Q: The target is an IclR helix-turn-helix domain-containing protein from Actinomadura.

Target sequence: MASEKQSMVRSLQRGLQLMNAVGEQGPVHAKQLARHTGVPLATVYHLLRTLLHDRYVVRLGDGSYVLGPALHAAHGGSTRYAVAAMDAKRCEI

Starting minibinder: SFEEVEREMERLYNELKERVEELKRKFPGFSKPLDKMLKLFSNFINAIRRSHKKGASMEQIEEDLEHLKGAFNFYMKVLEEFEKRQERKLQ

A model of the two together, with the target as the first chain:
Amino acid sequence: MASEKQSMVRSLQRGLQLMNAVGEQGPVHAKQLARHTGVPLATVYHLLRTLLHDRYVVRLGDGSYVLGPALHAAHGGSTRYAVAAMDAKRCEI
Amino acid sequence: SFEEVEREMERLYNELKERVEELKRKFPGFSKPLDKMLKLFSNFINAIRRSHKKGASMEQIEEDLEHLKGAFNFYMKVLEEFEKRQERKLQ
Repeated sequence: MASEKQSMVRSLQRGLQLMNAVGEQGPVHAKQLARHTGVPLATVYHLLRTLLHDRYVVRLGDGSYVLGPALHAAHGGSTRYAVAAMDAKRCEI
Repeated sequence: SFEEVEREMERLYNELKERVEELKRKFPGFSKPLDKMLKLFSNFINAIRRSHKKGASMEQIEEDLEHLKGAFNFYMKVLEEFEKRQERKLQ
């Protein structure tokens, strides 16, 4: 009841939104992420701290963000998901 | 040196491009997502060039290059699995 209204669901959703935006538009800067996702910039920086810590994103020397090695792992789960996403997007891109 | 980094980036790009173009010929309906992948890789390369222009250390540049290599390996594996998936659909 309270947890459905909780920012925990929203913070997870926003974190996934950021990862999707980084994958779609990367390399991107934090201000671009805020603009594209509608997430307030301060919140973007907080979520990026977590994503950086667990290496889902990395920050390049020019200050932009790309997807990190946690998603580049050779484990089949991440490649199968990327292949399925590519297959689903065949007419959109 | 940055010249060495540039040559490595170009080598990786040409390798990915050859694979992307091959798959575009085999599966023309997927040209858009295949072109997007190559574009994202090109954008990553350009971000590394910007790092150098902004005065990033060679240590930072080499770190950025290692991440580019990781992305390259991931993309090549995705393309391999994508090809296998499409070939199974034809059988």

A: All the structures and binding effects discussed here are computed predictions rather than measurements.

Q: What does S51Y/V78F do to the binder?

A: Predicted binding is far weaker. In the parent sequence, Ser51 hydrogen-bonds to the backbone of target Gly61 and Asp62, while Val78 rests against target Thr79 and Ala82. The mutant cannot be placed reliably on the target. Either aromatic ring might be too large for its site, and neither mutation is kept.

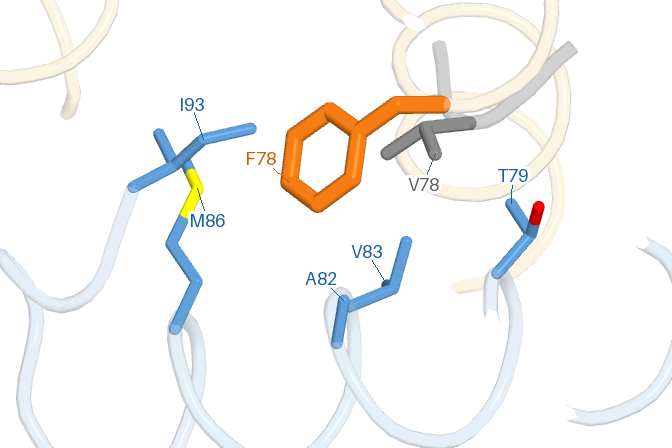
V78F near target Thr79 and Ala82, with the old side chain gray, the new one orange and target residues blue. These views use one predicted model apiece and draw its polar contacts as dashes; the discussion ignores those that don't recur across predictions.

Q: How about R50S/K77E?

A: Computed binding goes down, so the parent sequence stays. Binder Ser50 still touches target Asp62 but lacks the salt bridge that arginine makes, and Glu77 only grazes target Thr79, where lysine packs. Losing either interaction could account for the decline.

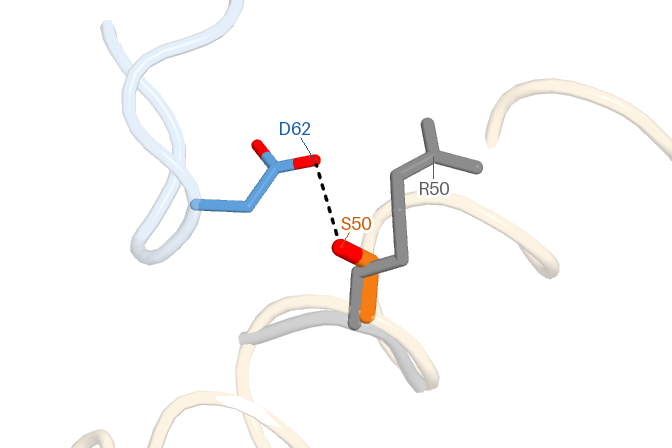
R50S beside target Asp62.

Q: And K32F/R85Y?

A: The pair is predicted to be tolerated, with no gain to carry forward. Binder Lys32 has no lasting partner, and phenylalanine there merely brushes target Lys89. Tyr85 keeps arginine's contact with target Val83 and trades the Asp87 salt bridge for packing, which may compensate.

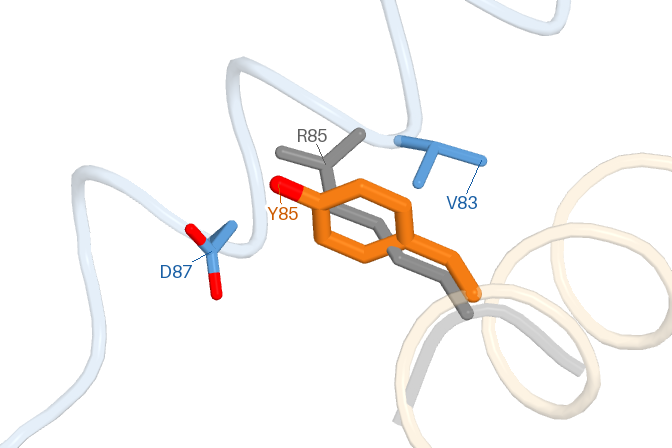
R85Y with target Val83 and Asp87.

Q: What happens with D64S/F82D?

A: It is strongly disfavored by the calculation and is dropped. Binder Asp64 lies against target Leu60 and hydrogen-bonds to the Gly61 backbone, whereas serine hardly reaches either. Aspartate at 82 gives up phenylalanine's hydrophobic contacts with target Val83 and Met86. The binder also shifts, and its Phe30 and Pro33 lose their packing.

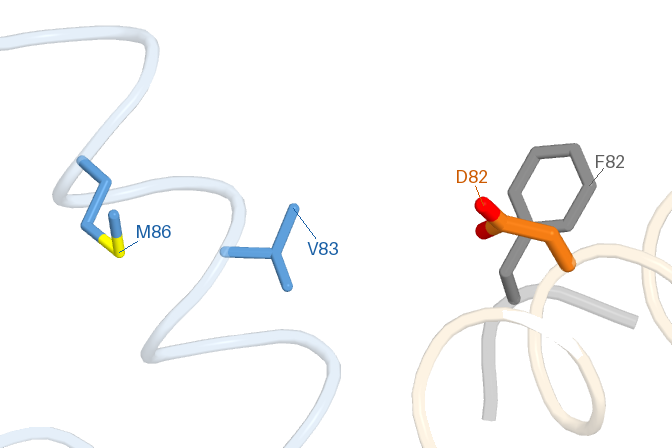
F82D next to target Val83 and Met86.

Q: How does F30H/F44T fare?

A: Predicted binding is about the same, and the parent sequence stands. Binder Phe30 contacts target Asp87 and Arg90, and Phe44 covers target Leu60 and Val66, while their smaller, more polar replacements make only glancing contacts. Binder Lys32 picks up target Cys91, but the contacts do not really explain why the losses cost so little.

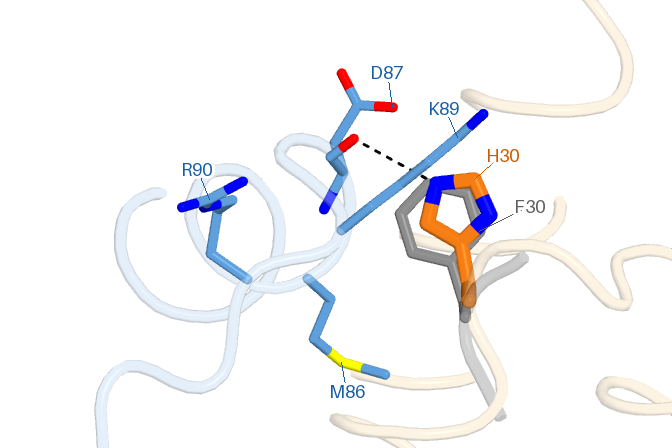
F30H among target Met86, Asp87, Lys89 and Arg90.

Q: What about M37E/K54H/F74H?

A: This mutant is expected to reduce affinity sharply and is set aside. In the parent sequence, Met37 skims target Met86, Lys54 hydrogen-bonds to the backbone of target Asp62, and Phe74 sits against target His72 and Thr79. No dependable bound arrangement emerges for the mutant. Making two hydrophobic positions polar may be responsible, though the three mutations cannot be separated.

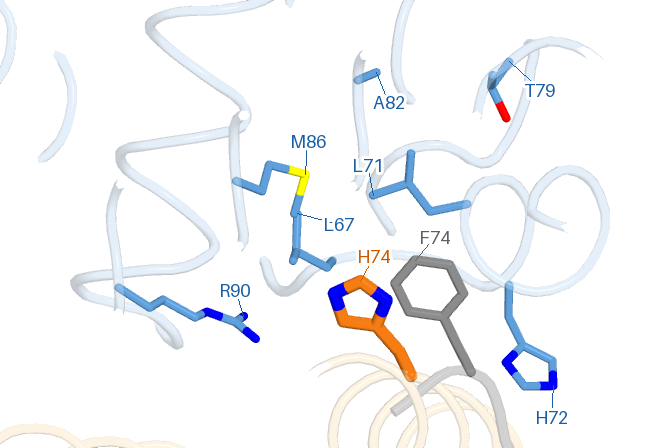
F74H with nearby target residues, including His72, Thr79 and Ala82.

Q: What is the prediction for E81K/F82E?

A: Computed binding is essentially unchanged, so neither mutation is adopted. Binder Glu82 retains little of phenylalanine's packing, and target Asp87 loses interactions with binder Phe30, Arg85 and Gln86. The new Lys81 reaches target Thr79, which may offset some of this.

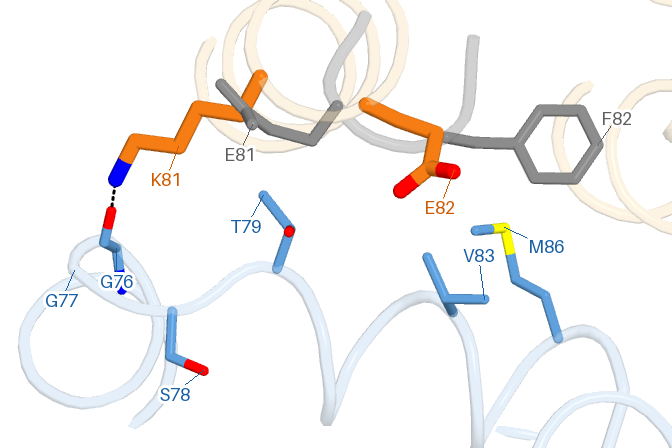
F82E and E81K near target Thr79, Val83 and Met86.

Q: And A47L/S51Y?

A: The combination is predicted to be very damaging and is discarded. Binder Ala47 normally fits against target Pro27, and Ser51 against the target's Gly61–Asp62 loop. With both enlarged, the binder finds no convincing position. Both mutants containing S51Y behave this way, suggesting that tyrosine crowds the loop, although it never appears alone.

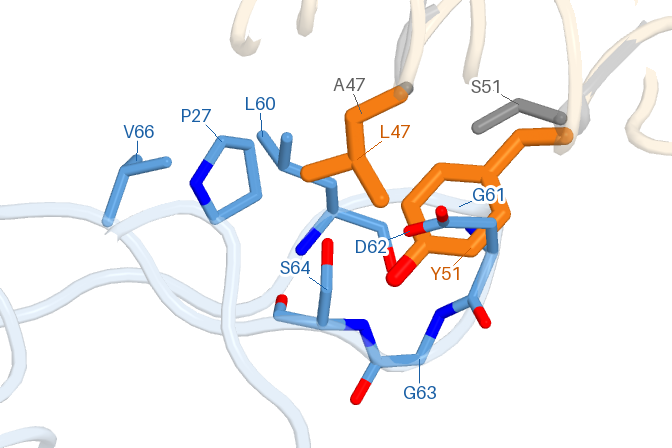
S51Y and A47L overlaid on the parent's pose, near target Pro27, Gly61 and Asp62.

Q: What comes of L34A/F82A?

A: Predicted binding holds roughly level, and the parent sequence is retained. Both truncations withdraw packing from target Met86, though binder Ala82 still meets target Val83. Binder Phe30 gains contact with Met86, perhaps filling in, while Phe74 loses target Thr79. A large ring at binder position 82 seems dispensable in this background.

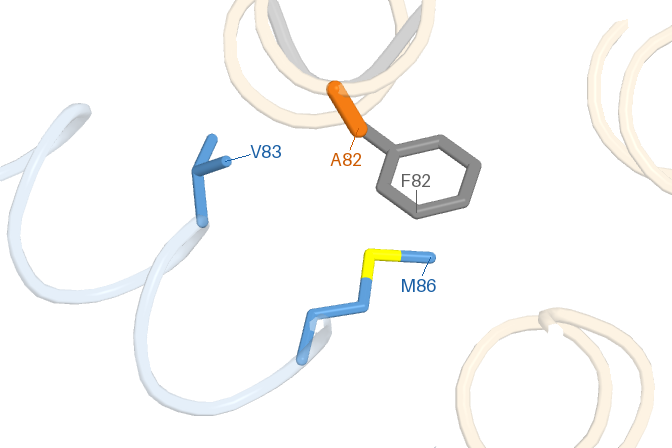
F82A beside target Val83 and Met86.

Q: How about P33V/Y75R?

A: Predicted binding is stronger, and this mutant becomes the parent sequence. Binder Val33 keeps proline's contact with target Met86 and adds target Lys89. Binder Met37 and Arg85 gain packing against target Met86 and Asp87 respectively, while Lys36 loses its hydrogen bond to the target Glu24 backbone. Neither residue at 75 steadily touches the target, so removing a proline from the helix is the likelier, though unproven, explanation.

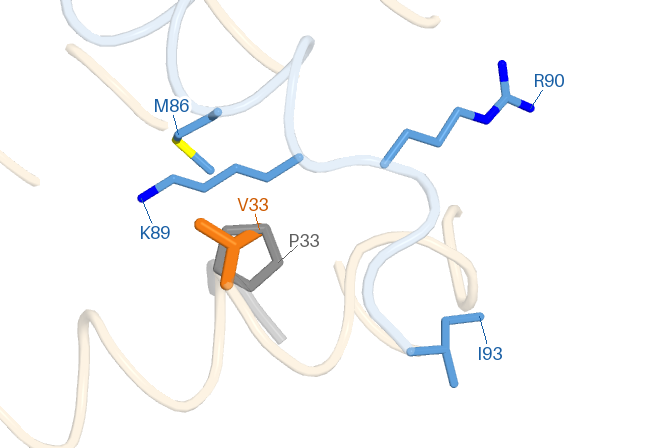
P33V with target Met86, Lys89, Arg90 and Ile93.

Q: What does V33Y/F44V do on that background?

A: It is disfavored by the calculation and is not kept. Binder Tyr33 touches the same residues as valine, but Val44 holds only target Pro27, losing Leu60 and Val66. Binder Met37 also leaves target Met86. Since the earlier mutant with Thr44 is tolerated, losing the ring at 44 may not be the whole cause.

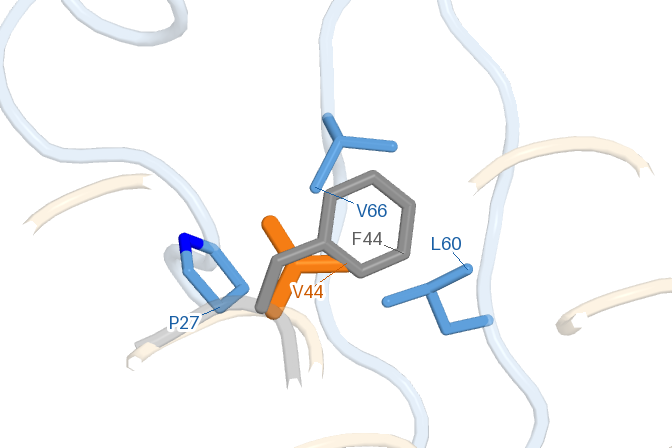
F44V near target Pro27, Leu60 and Val66.

Q: And N46G/R85K?

A: Computed binding goes up, so both mutations join the parent sequence. Binder Lys85 forms a salt bridge with target Asp87, where arginine in this background only packs against it and Val83. Position 46 has no steady target contact either way. Elsewhere, binder Lys36 regains its backbone hydrogen bond, Asn43 meets target Pro27, and Phe74 meets target Ile93. The charge pair plausibly helps, but an indirect effect of glycine remains possible.

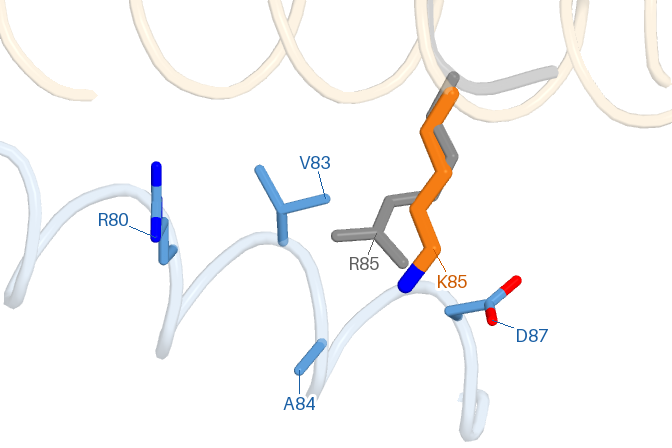
R85K alongside target Val83, Ala84 and Asp87.

Q: How does L40Q/H67F/K85V compare?

A: It is expected to reduce affinity, leaving the parent sequence as it is. Binder Gln40 exchanges leucine's contact with target Gln25 for hydrogen bonds to the Gly23 and Glu24 backbone, and Phe67 touches target Arg55 as well as Val58. However, Val85 cannot form the salt bridge to target Asp87, and binder Val33 loses target Arg90 and Cys91. These losses appear to outweigh the gains.

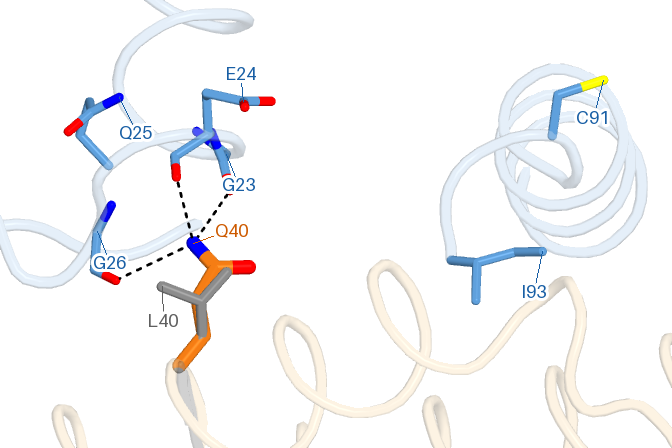
L40Q near target Gly23, Glu24 and Gln25.

Q: What about L40K/F74L/E81D?

A: This mutant is favored by the calculation and takes over as the parent sequence. Instead of leaning on target Gln25, binder residue 40 now hydrogen-bonds to the backbone of target Gly23, Cys91 and Ile93. Lysine's long reach and ammonium group suit it to gathering backbone carbonyls. Leu74 keeps only target His72 and Ile93 from phenylalanine's broader footprint, and Asp81 turns packing against target Thr79 into a hydrogen bond. Binder Arg75 also bonds to the Ile93 backbone, so together the mutations may secure the target's C-terminal tail.

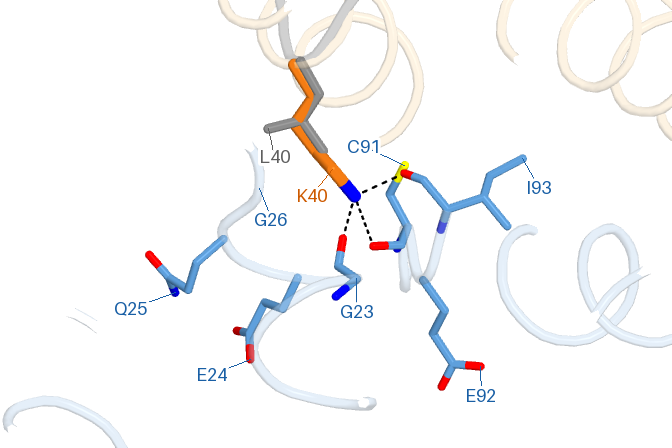
L40K with target Gly23, Gln25, Cys91 and Ile93.

Q: What happens with N43E/L74F?

A: Predicted binding is weaker, so the binder keeps Asn43 and Leu74. Glu43 loosens the contact with target Pro27, and Phe74 reaches target Thr79 and Ala82 but lets go of Ile93. Binder Met37 and Lys40 both lose target Cys91, which points to a poorer hold on the tail.

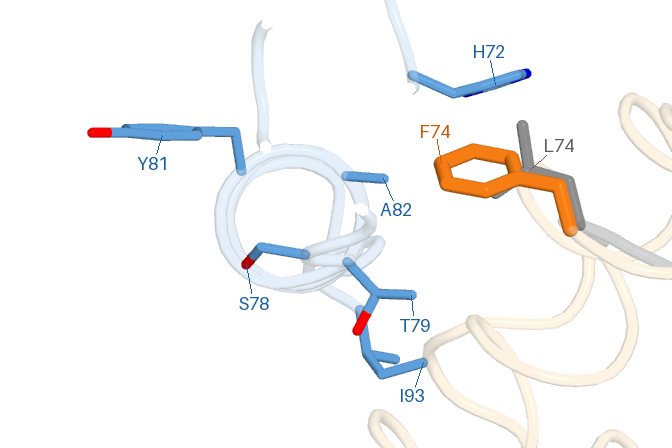
L74F among target His72, Thr79, Ala82 and Ile93.

Q: And G29L/S51K?

A: Computed binding goes down steeply, and both mutations are dropped. In the parent sequence, the Gly29 backbone hydrogen-bonds to target Lys89 and Ser51 holds the target's Gly61–Asp62 loop. The mutant has no reliable placement. This again fits a need for a small residue at 51, although leucine could also strain the binder's loop at 29.

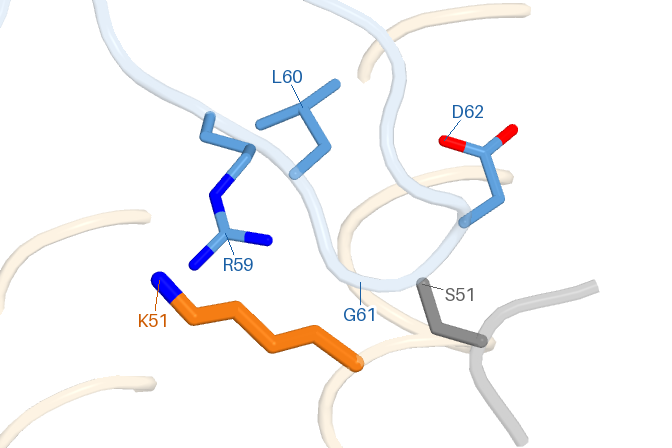
S51K beside target Leu60, Gly61 and Asp62.

Q: What is the effect of R75K/V78F?

A: It is predicted to be highly damaging, and the parent sequence stands. Lysine preserves the charge at binder position 75 but loses arginine's hydrogen bond and packing with target Ile93. Phe78 also leaves Ile93, spreading onto target Val83 and Met86, while binder Phe30 and Val33 lose target Lys89. Extra contact with the target's helix apparently cannot make up for disturbing its tail.

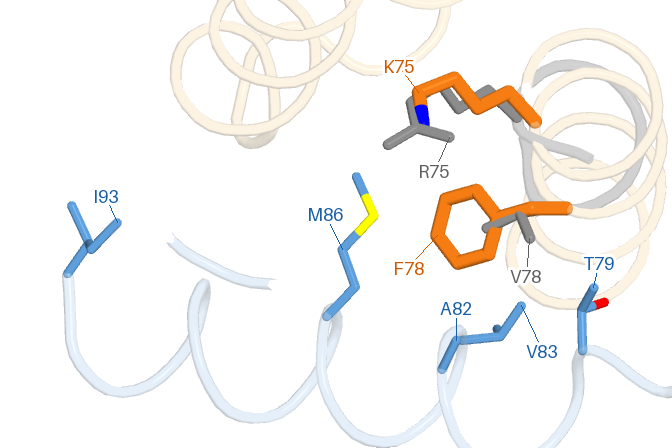
V78F and R75K near target Thr79, Ala82, Met86 and Ile93.

Q: How does F82L/K85R fare?

A: The calculation disfavors it, so it is not carried forward. Binder Leu82 contacts target Val83 in place of Met86, and Arg85 preserves the salt bridge to target Asp87. The cost may arise elsewhere: binder Val33 loses target Arg90 and Cys91, and binder Lys89 ends up near the likewise positive Arg90.

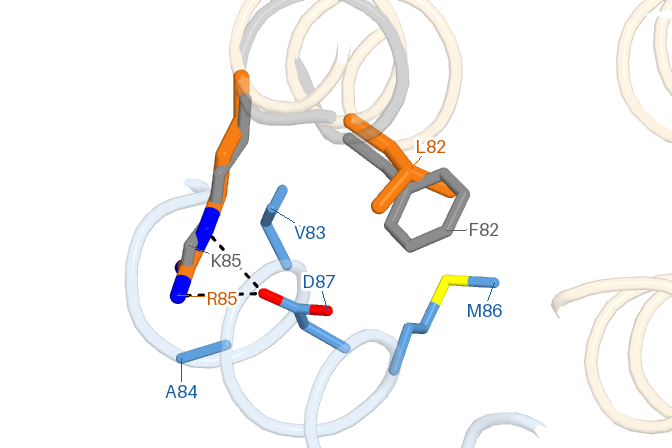
K85R and F82L with target Val83, Met86 and Asp87.

Q: What about V33Q/K40V?

A: Predicted binding is much weaker, and neither mutation is kept. The side chain of binder Val40 cannot donate lysine's hydrogen bonds and scarcely reaches the target. Gln33 gains a bond to the backbone of target Lys89 but lacks valine's contacts with Arg90 and Cys91. Binder Lys36, Met37 and Leu74 also lose tail contacts, suggesting that these interactions depend on one another.

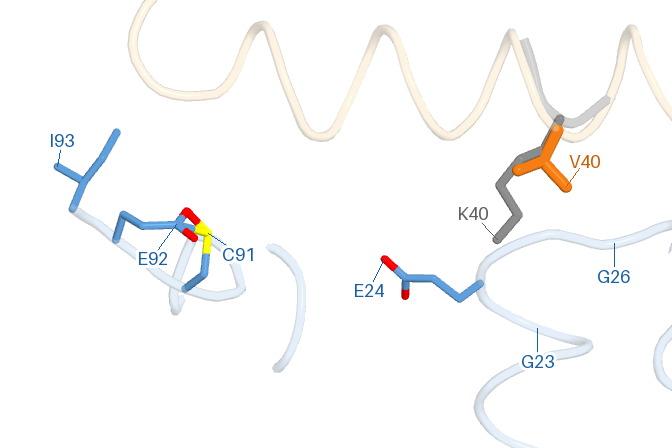
K40V near target Gly23, Glu24, Cys91 and Ile93.

Q: Which design comes out best overall?

A: It is the one carrying P33V/L40K/N46G/F74L/Y75R/E81D/R85K. Its predicted binding is far stronger than the starting design's, and its interface is modelled with confidence.

Final sequence: SFEEVEREMERLYNELKERVEELKRKFPGFSKVLDKMLKKFSNFIGAIRRSHKKGASMEQIEEDLEHLKGAFNLRMKVLEDFEKKQERKLQ

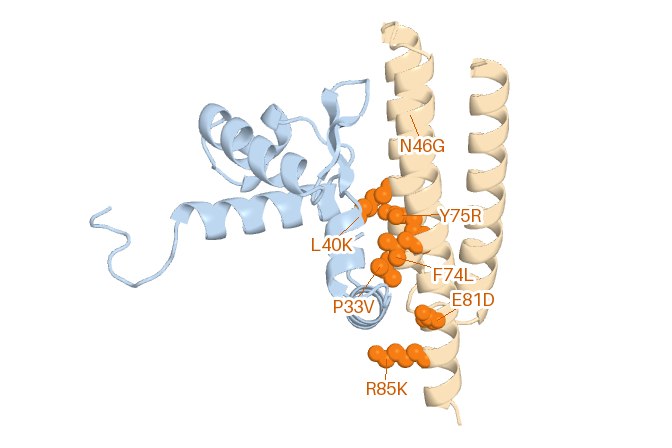
The whole final complex, with the target pale blue, the binder pale orange and side chains that differ from the start as orange spheres.

Q: What does this target want from a binder?

A: The predictions favor a firm hold on the target's tail, from Lys89 to Ile93, though every mutant combines changes, so individual roles are inferred. Binder Lys40 and Arg75 supply long, positive hydrogen-bond donors for its backbone, while the aliphatic Val33, Met37, Leu74 and Val78 pack around it. Along the preceding target helix, the favored design pairs binder Asp81 with Thr79 and binder Lys85 with Asp87. At the target's Leu60–Asp62 loop, it keeps a small hydrogen-bonding Ser51, supported by Arg50 and Asp64.

The calculations disfavor mutants with bulky residues at binder position 51, phenylalanine at 78, or changes that loosen the tail, even ones that look conservative. The binder's rings at 30, 44 and 82 appear more negotiable, at least in the starting background.